Student: The target is thiamine pyrophosphokinase from Fulvivirga.

Target sequence: MSSHHIVRDEQEPALLLLNQDYSTDLLGNLLEWSPTVIIDSEIANAVGNGGFKVDIVIGTEKKLVEAKGFLQAQEPVKYLSKNESDDSFLQALYYLSAANYKAINVLADINDKYVNESQPFLPKLTIVFYGDGYKWYFVKDATFKKWLKAGQKIKLFDTGLLTDYKNLKENKSELIVVQDGQAELSVTTPGFWLGETI

Starting nanobody, numbered sequentially along the chain: DVQLVESGGGLVQAGGSLGLSCAASGTISEIIVMGWYRQAPGKQREMVATSLNEDDNLYADSAKGRFTISRDNAKNTVYLQMNSLKPEDTAVYYCNYWMFPSEYYMKFYWGQGTQVTVSS

Here is the predicted structure of the unmutated complex.
Amino acid sequence: MSSHHIVRDEQEPALLLLNQDYSTDLLGNLLEWSPTVIIDSEIANAVGNGGFKVDIVIGTEKKLVEAKGFLQAQEPVKYLSKNESDDSFLQALYYLSAANYKAINVLADINDKYVNESQPFLPKLTIVFYGDGYKWYFVKDATFKKWLKAGQKIKLFDTGLLTDYKNLKENKSELIVVQDGQAELSVTTPGFWLGETI
Amino acid sequence: DVQLVESGGGLVQAGGSLGLSCAASGTISEIIVMGWYRQAPGKQREMVATSLNEDDNLYADSAKGRFTISRDNAKNTVYLQMNSLKPEDTAVYYCNYWMFPSEYYMKFYWGQGTQVTVSS
Repeated sequence: MSSHHIVRDEQEPALLLLNQDYSTDLLGNLLEWSPTVIIDSEIANAVGNGGFKVDIVIGTEKKLVEAKGFLQAQEPVKYLSKNESDDSFLQALYYLSAANYKAINVLADINDKYVNESQPFLPKLTIVFYGDGYKWYFVKDATFKKWLKAGQKIKLFDTGLLTDYKNLKENKSELIVVQDGQAELSVTTPGFWLGETI
Repeated sequence: DVQLVESGGGLVQAGGSLGLSCAASGTISEIIVMGWYRQAPGKQREMVATSLNEDDNLYADSAKGRFTISRDNAKNTVYLQMNSLKPEDTAVYYCNYWMFPSEYYMKFYWGQGTQVTVSS
């Protein structure tokens, strides 16, 4: 019988750190689930003695050699090489999908490149970005409905998709919940990326 | 050392079909992911189809419904069956494999490419 708690298997969300620009409180909350921790080799020096276990490092072969120097106390660690044409985010998506993970939390700002790279994986893998003060995820519907508190902020990654909304008011690129209760919005596509304040 | 060799490329008329194969040779470790990418002149290399494991595949939108990836683990070979070919499918096609040469390392290998040309 395993000594780890019952939610620790390949079905737990993995945690991918792509940069050093993250809240310690957010990181601590995400680490409470004892996730598989994956880092980009470029940040191995910064996180190597950060007080949490690193399980996987992704980088070019040269960068992996350097990361080993910073992570000696962390053994065992897996080292995943990548080609110059791939980034560590895409590499992590391939690995996790092949290893039958169903979800990944990514500490990084969402951007066009990551959105495009995510697209083939969305049927099989739930991808959440934590960056810029928002939790970003893909809504597999043209409508979003959720109970939210007044003053809470949400965003669309592509603001041009918005067609209608209820219990929300526009403020520049954000939508602000007007009153406690169900907030709703609709878009032109069958799915879209949504950000909620964290 | 590992070498990936693509074969099956060539010239075909629009609407036709072509089967590609890619075999790995050399010191072969456990192969987990096998895939096909392509690069048209002046464009970035793009994923076409990937076999993540035995029955779990990814396809680019441009390939869905027309292309089928399959693998033969006993022969360390991945296949791409391409049907209903269009001129925009013209590209150099590359296979790529992920292998575990040791317990704690995974490496990513590319073939040299095979040309597919679809005439209108």

Tutor: The structures and effects discussed here are unverified predictions from a model, not measurements.

Student: Tell me if L52→Q with N57→Y in the nanobody compromises binding.

Tutor: Yes, predicted binding is weaker, so the starting design remains the baseline. In CDR2, L52 rests against target S97 and A98, while N57 only grazes target K124. The variant has no reliable placement. Polar glutamine may suit that contact less than leucine, though the tyrosine could also be responsible.

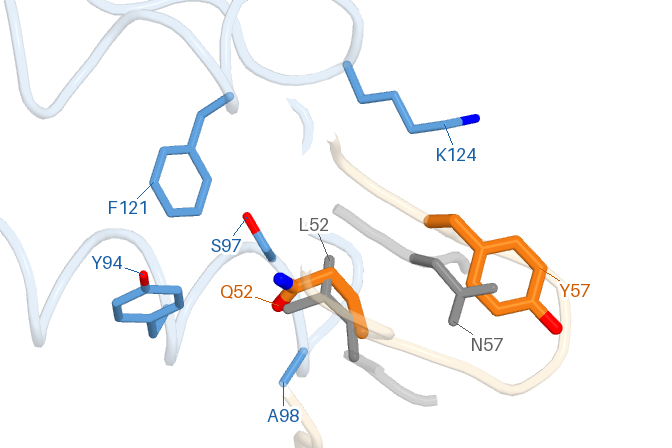
L52→Q and N57→Y near target S97, A98 and K124, with old side chains gray, new ones orange and target residues blue. In every panel, a dashed line is a polar contact in that particular model; the description keeps to bonds found in a majority of the models.

Student: How does L58→Y with Y104→H compare with the baseline?

Tutor: It falls far short in predicted affinity. L58 in CDR2 lies against target F121 and K124, and Y104 in CDR3 touches target P76 and pairs its backbone with target Y79. The model cannot place the variant with confidence. Tyrosine may crowd the leucine's site, but neither change is tested alone.

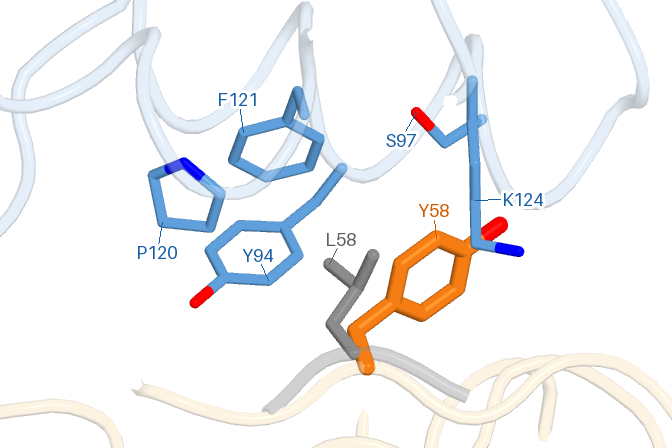
L58→Y, laid onto the earlier design's pose, near target Y94, P120, F121 and K124.

Student: Tag D56→P with M106→F as better, worse or a tie.

Tutor: Far worse, as modelled, with no dependable pose. Proline removes the acid that forms a salt bridge with target K124. M106 hydrogen-bonds through its backbone to the target strand at Y79 and S81, and packs against L80 and Y95, where a rigid ring may fit poorly.

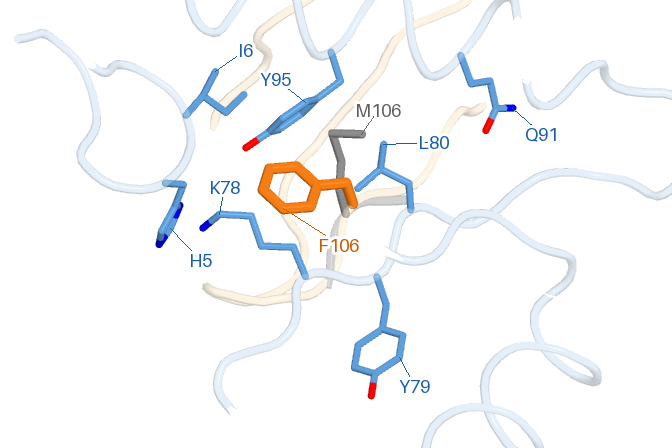
M106→F near target Y79, L80, Q91 and Y95.

Student: Do T50→S and M106→A compromise binding?

Tutor: No, they strengthen it in the prediction, and this design becomes the baseline. A106 keeps the strand pairing and target L80 but gives up Y95, while binder F100 gains contact with L80. The smaller residue may let CDR3 settle differently. S50 barely reaches target Y94, which T50 packs against, and framework residues Y37 and M47 lose their contacts.

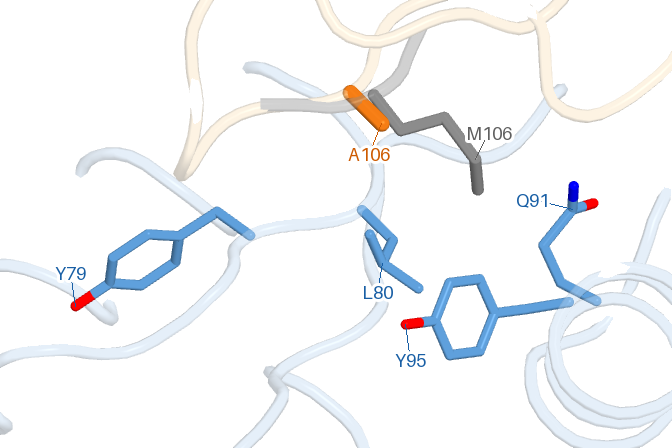
M106→A near target Y79, L80, Q91 and Y95.

Student: Where does E30→H with L58→W stand against this baseline?

Tutor: Far below it in predicted affinity, without a trustworthy pose. E30 in CDR1 touches target H5 and I6 and hydrogen-bonds to the H5 backbone. L58 now sits among target Y94, P120 and F121. As with tyrosine, an aromatic ring may be too bulky there.

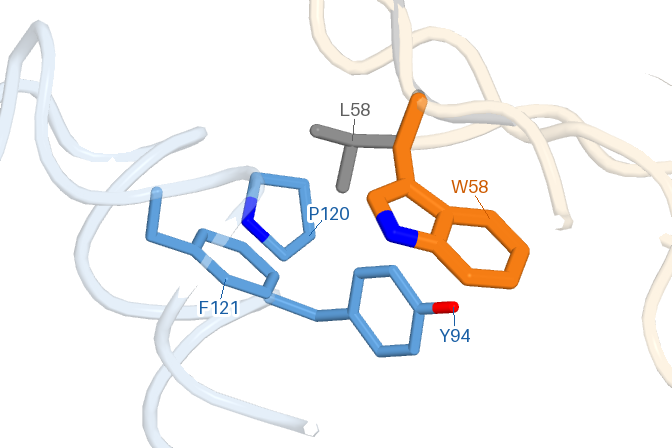
L58→W, laid onto the earlier design's pose, near target Y94, P120 and F121.

Student: Is I32→V with A106→L better, worse or a tie?

Tutor: Worse, by prediction. Shortening I32 in CDR1 loses its packing on target I6 and Y95, leaving a faint touch on A98. L106 reaches Y95 as methionine does, but binder F100 loses target L80. Positions 100 and 106 may compete for that surface.

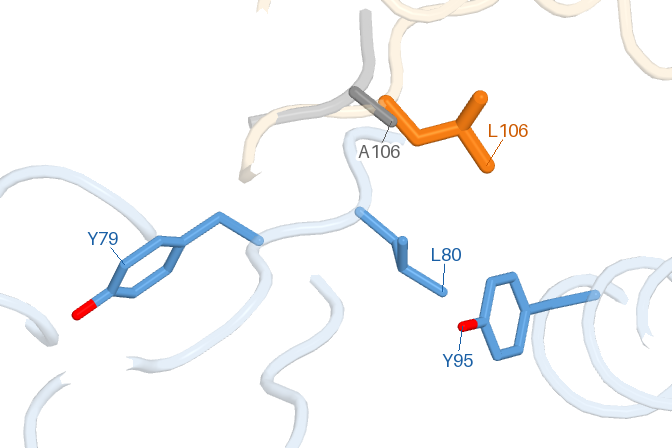
A106→L near target Y79, L80 and Y95.

Student: Tell me if E30→Q with F100→I weakens binding.

Tutor: Yes, greatly, according to the model. Neither new residue holds a steady contact, so E30's hydrogen bond disappears along with F100's packing on target H5, L80 and Y95. Isoleucine is hydrophobic too, but may lack the ring's reach.

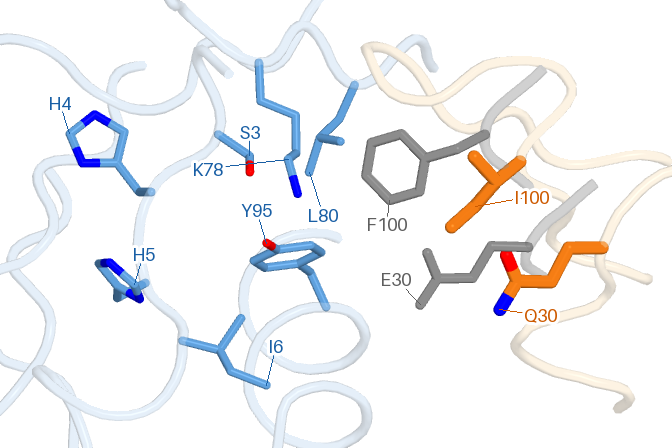
E30→Q and F100→I near target H5, I6, L80 and Y95.

Student: How does E30→N with W98→Q compare?

Tutor: It is predicted to bind far less well, and its placement is uncertain. W98 in CDR3 lies against target L80, Q91 and Y95 and hydrogen-bonds to the S81 backbone. Glutamine can donate a hydrogen bond but offers no broad nonpolar face. The shorter, neutral N30 may add to the loss.

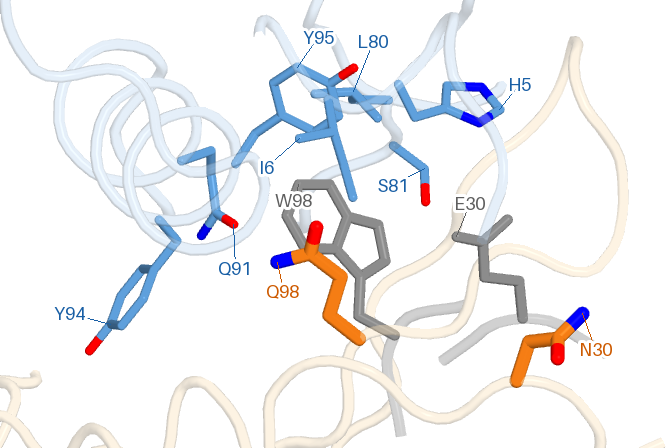
W98→Q and E30→N near target H5, I6, L80, S81, Q91 and Y95.

Student: Which tag fits S50→T with N57→H?

Tutor: Better, in the model, and both changes carry into the baseline. Restored T50 lacks even serine's faint contact with target Y94, and position 57 has no steady contact before or after. Binder N53 gains a hydrogen bond to the backbone of target S97. CDR2 may shift, but direct contacts don't explain the gain.

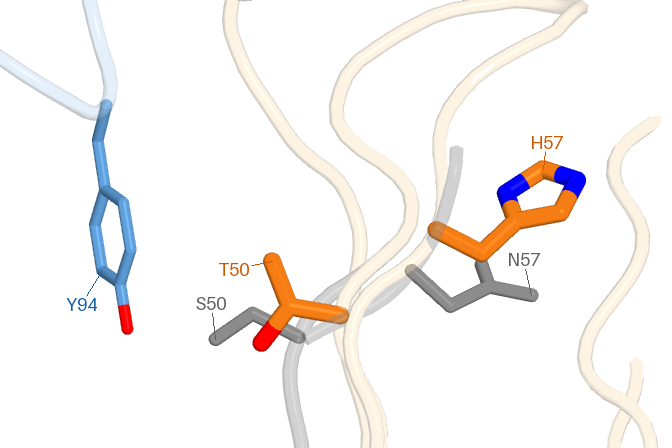
S50→T and N57→H with target Y94.

Student: Is binding compromised by S29→R with F100→E?

Tutor: Yes, it is expected to weaken. Position 29 stays off the target either way. F100 packs against target K78 and L80 in this baseline, and glutamate trades that for a salt bridge with K78. An exposed charge pair probably repays less than nonpolar packing. Binder Y105 also exchanges packing on target L64 for a hydrogen bond to E61.

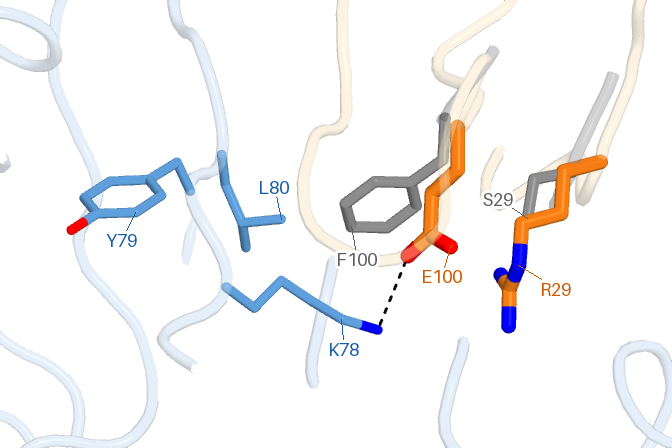
F100→E and S29→R near target K78, Y79 and L80.

Student: How does E30→R with N53→S measure up?

Tutor: It falls short of the baseline's predicted affinity. E30 has no stable contact by now, but arginine brings positive charge near target K78, where repulsion is likely. Serine loses N53's hydrogen bonds to target N100 and the S97 backbone, perhaps because it is shorter.

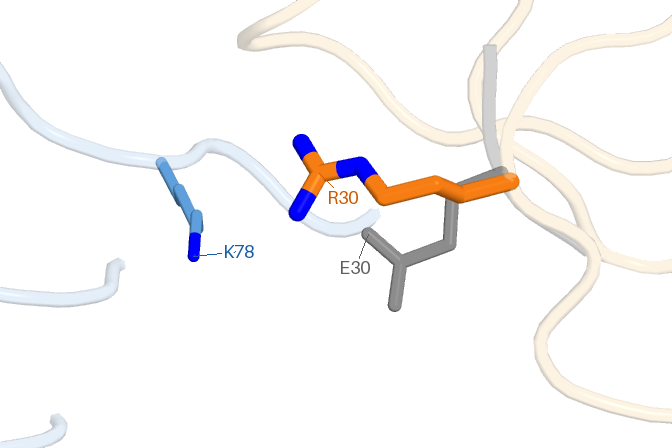
E30→R near target K78.

Student: Tag V33→F with D56→R.

Tutor: A predicted tie, so the baseline stays. F33 in CDR1 packs against target Y94, which valine only brushes. R56 still touches target K124 but loses the salt bridge, while binder L52 and N53 gain contacts with target A98. Either the bridge matters little or these gains offset it.

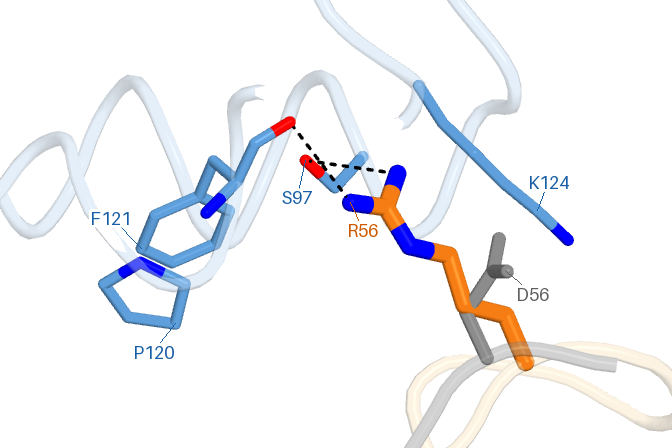
D56→R near target S97, P120, F121 and K124.

Student: Tell me if D55→G with L58→P hurts binding.

Tutor: Yes, in the prediction. D55 makes no lasting contact, and glycine merely skims target K124. Proline loses leucine's hold on target Y94, P120 and F121 and may distort the backbone. Binder D56 and F108 also lose packing.

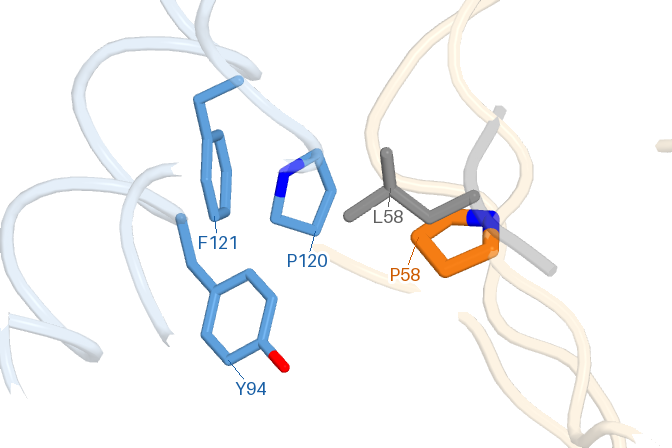
L58→P near target Y94, P120 and F121.

Student: How does Y104→D with K107→S compare with the baseline?

Tutor: Its computed affinity is far lower. D104 loses tyrosine's backbone pairing with target Y79, and S107 replaces lysine's salt bridge to target E61 with a hydrogen bond to S81. Binder I32, L52 and N53 lose contacts as framework residues gain them, suggesting that the whole nanobody shifts.

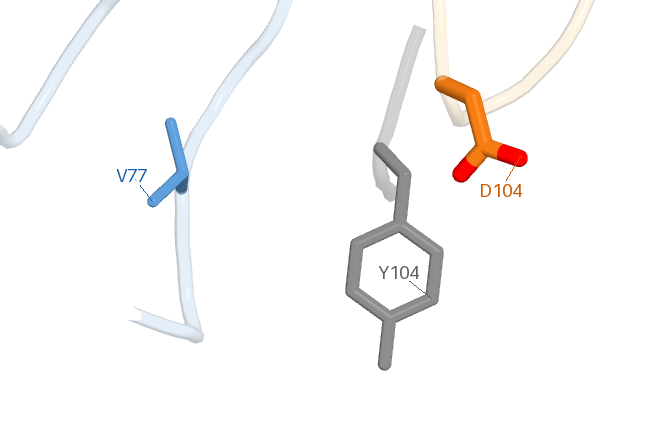
Y104→D near target V77.

Student: Better, worse or a tie for W98→Y with F100→Y?

Tutor: Far worse, as predicted. Y98 keeps target L80, Q91 and the hydrogen bond to S81, but loses tryptophan's contacts with Y94 and Y95. Y100 keeps target L80 but loses K78. Being aromatic seems insufficient, and tryptophan's larger ring system may be needed to span strand and helix.

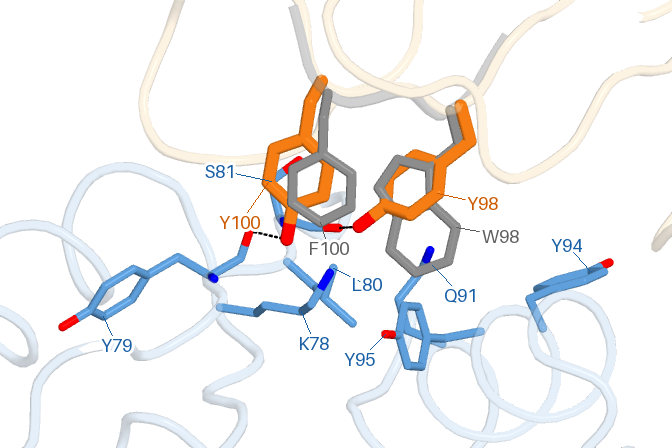
W98→Y and F100→Y near target K78, L80, S81, Q91, Y94 and Y95.

Student: Does L52→I with N53→L compromise binding?

Tutor: Yes, modelled binding weakens. I52 keeps leucine's contacts with target Y94 and F121 and adds S97 and A98. However, leucine's side chain cannot make N53's hydrogen bonds to target S97 and N100. Those bonds may be worth more than the added packing.

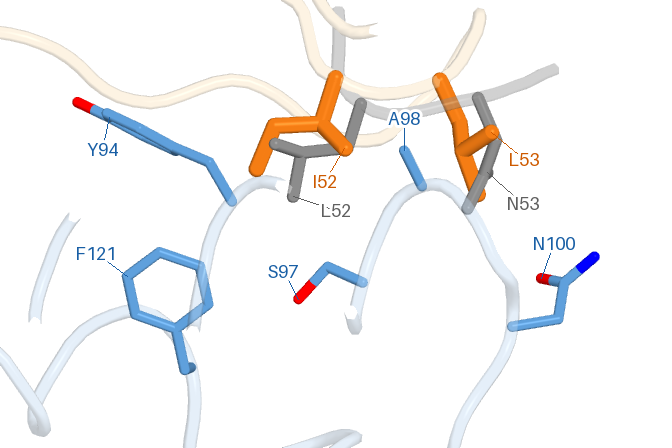
L52→I and N53→L near target Y94, S97, A98, N100 and F121.

Student: How does I32→K with F108→Y fare against the baseline?

Tutor: It trails far behind in predicted affinity. Charged K32 loses isoleucine's packing on target Y95. F108 in CDR3 lies against target K82, N83 and Q91, whereas tyrosine only grazes S81, perhaps because its hydroxyl fits poorly. Several CDR2 contacts disappear too.

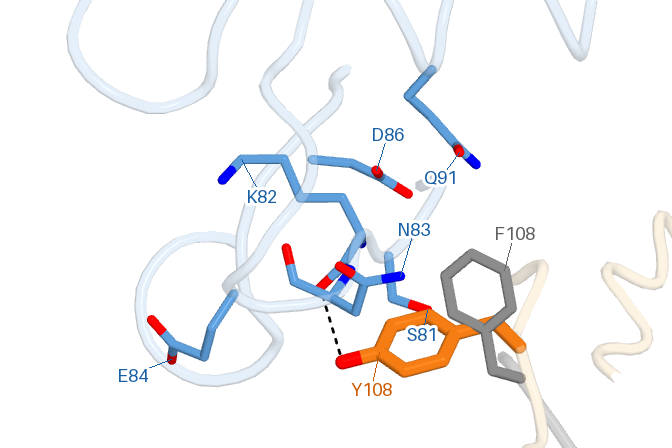
F108→Y near target S81, K82, N83 and Q91.

Student: Which design is best overall?

Tutor: The one carrying M106→A and N57→H, with position 50 back to threonine. It is predicted to bind far better than the start, with moderate confidence in the interface.

Final sequence: DVQLVESGGGLVQAGGSLGLSCAASGTISEIIVMGWYRQAPGKQREMVATSLNEDDHLYADSAKGRFTISRDNAKNTVYLQMNSLKPEDTAVYYCNYWMFPSEYYAKFYWGQGTQVTVSS

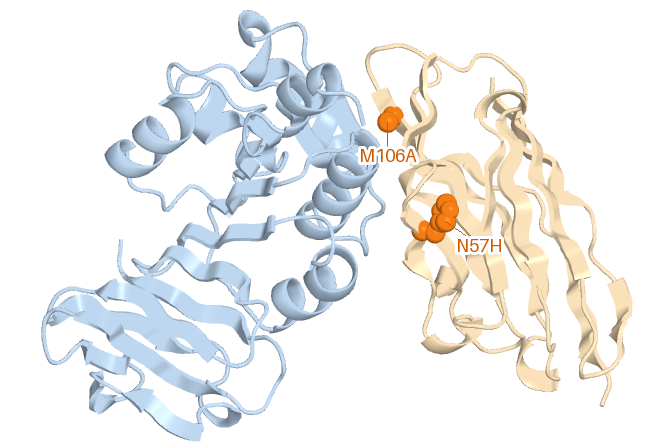
The final complex, with the target pale blue, the binder pale orange and side chains that differ from the start as orange spheres.

Student: What does this target want from a binder?

Tutor: The predictions favor CDR3 pairing with the target strand at Y79 and S81, through the backbones of binder Y104 and a small residue at 106. Around that, they favor tryptophan at 98 spanning target L80, Y94 and Y95, phenylalanines at 100 and 108, tyrosine at 105 against target L64, and lysine at 107 facing E61.

On the target's helices, they favor aliphatic side chains, with binder I32 on Y95 and leucines 52 and 58 on Y94 and F121. Binder N53 supplies hydrogen bonds, while D56's salt bridge may be negotiable.

They disfavor aromatics or proline at 58, smaller residues at 98, positive charge near target K78, and polar replacements for nonpolar packing. Since every design pairs changes, each single-position preference remains an inference.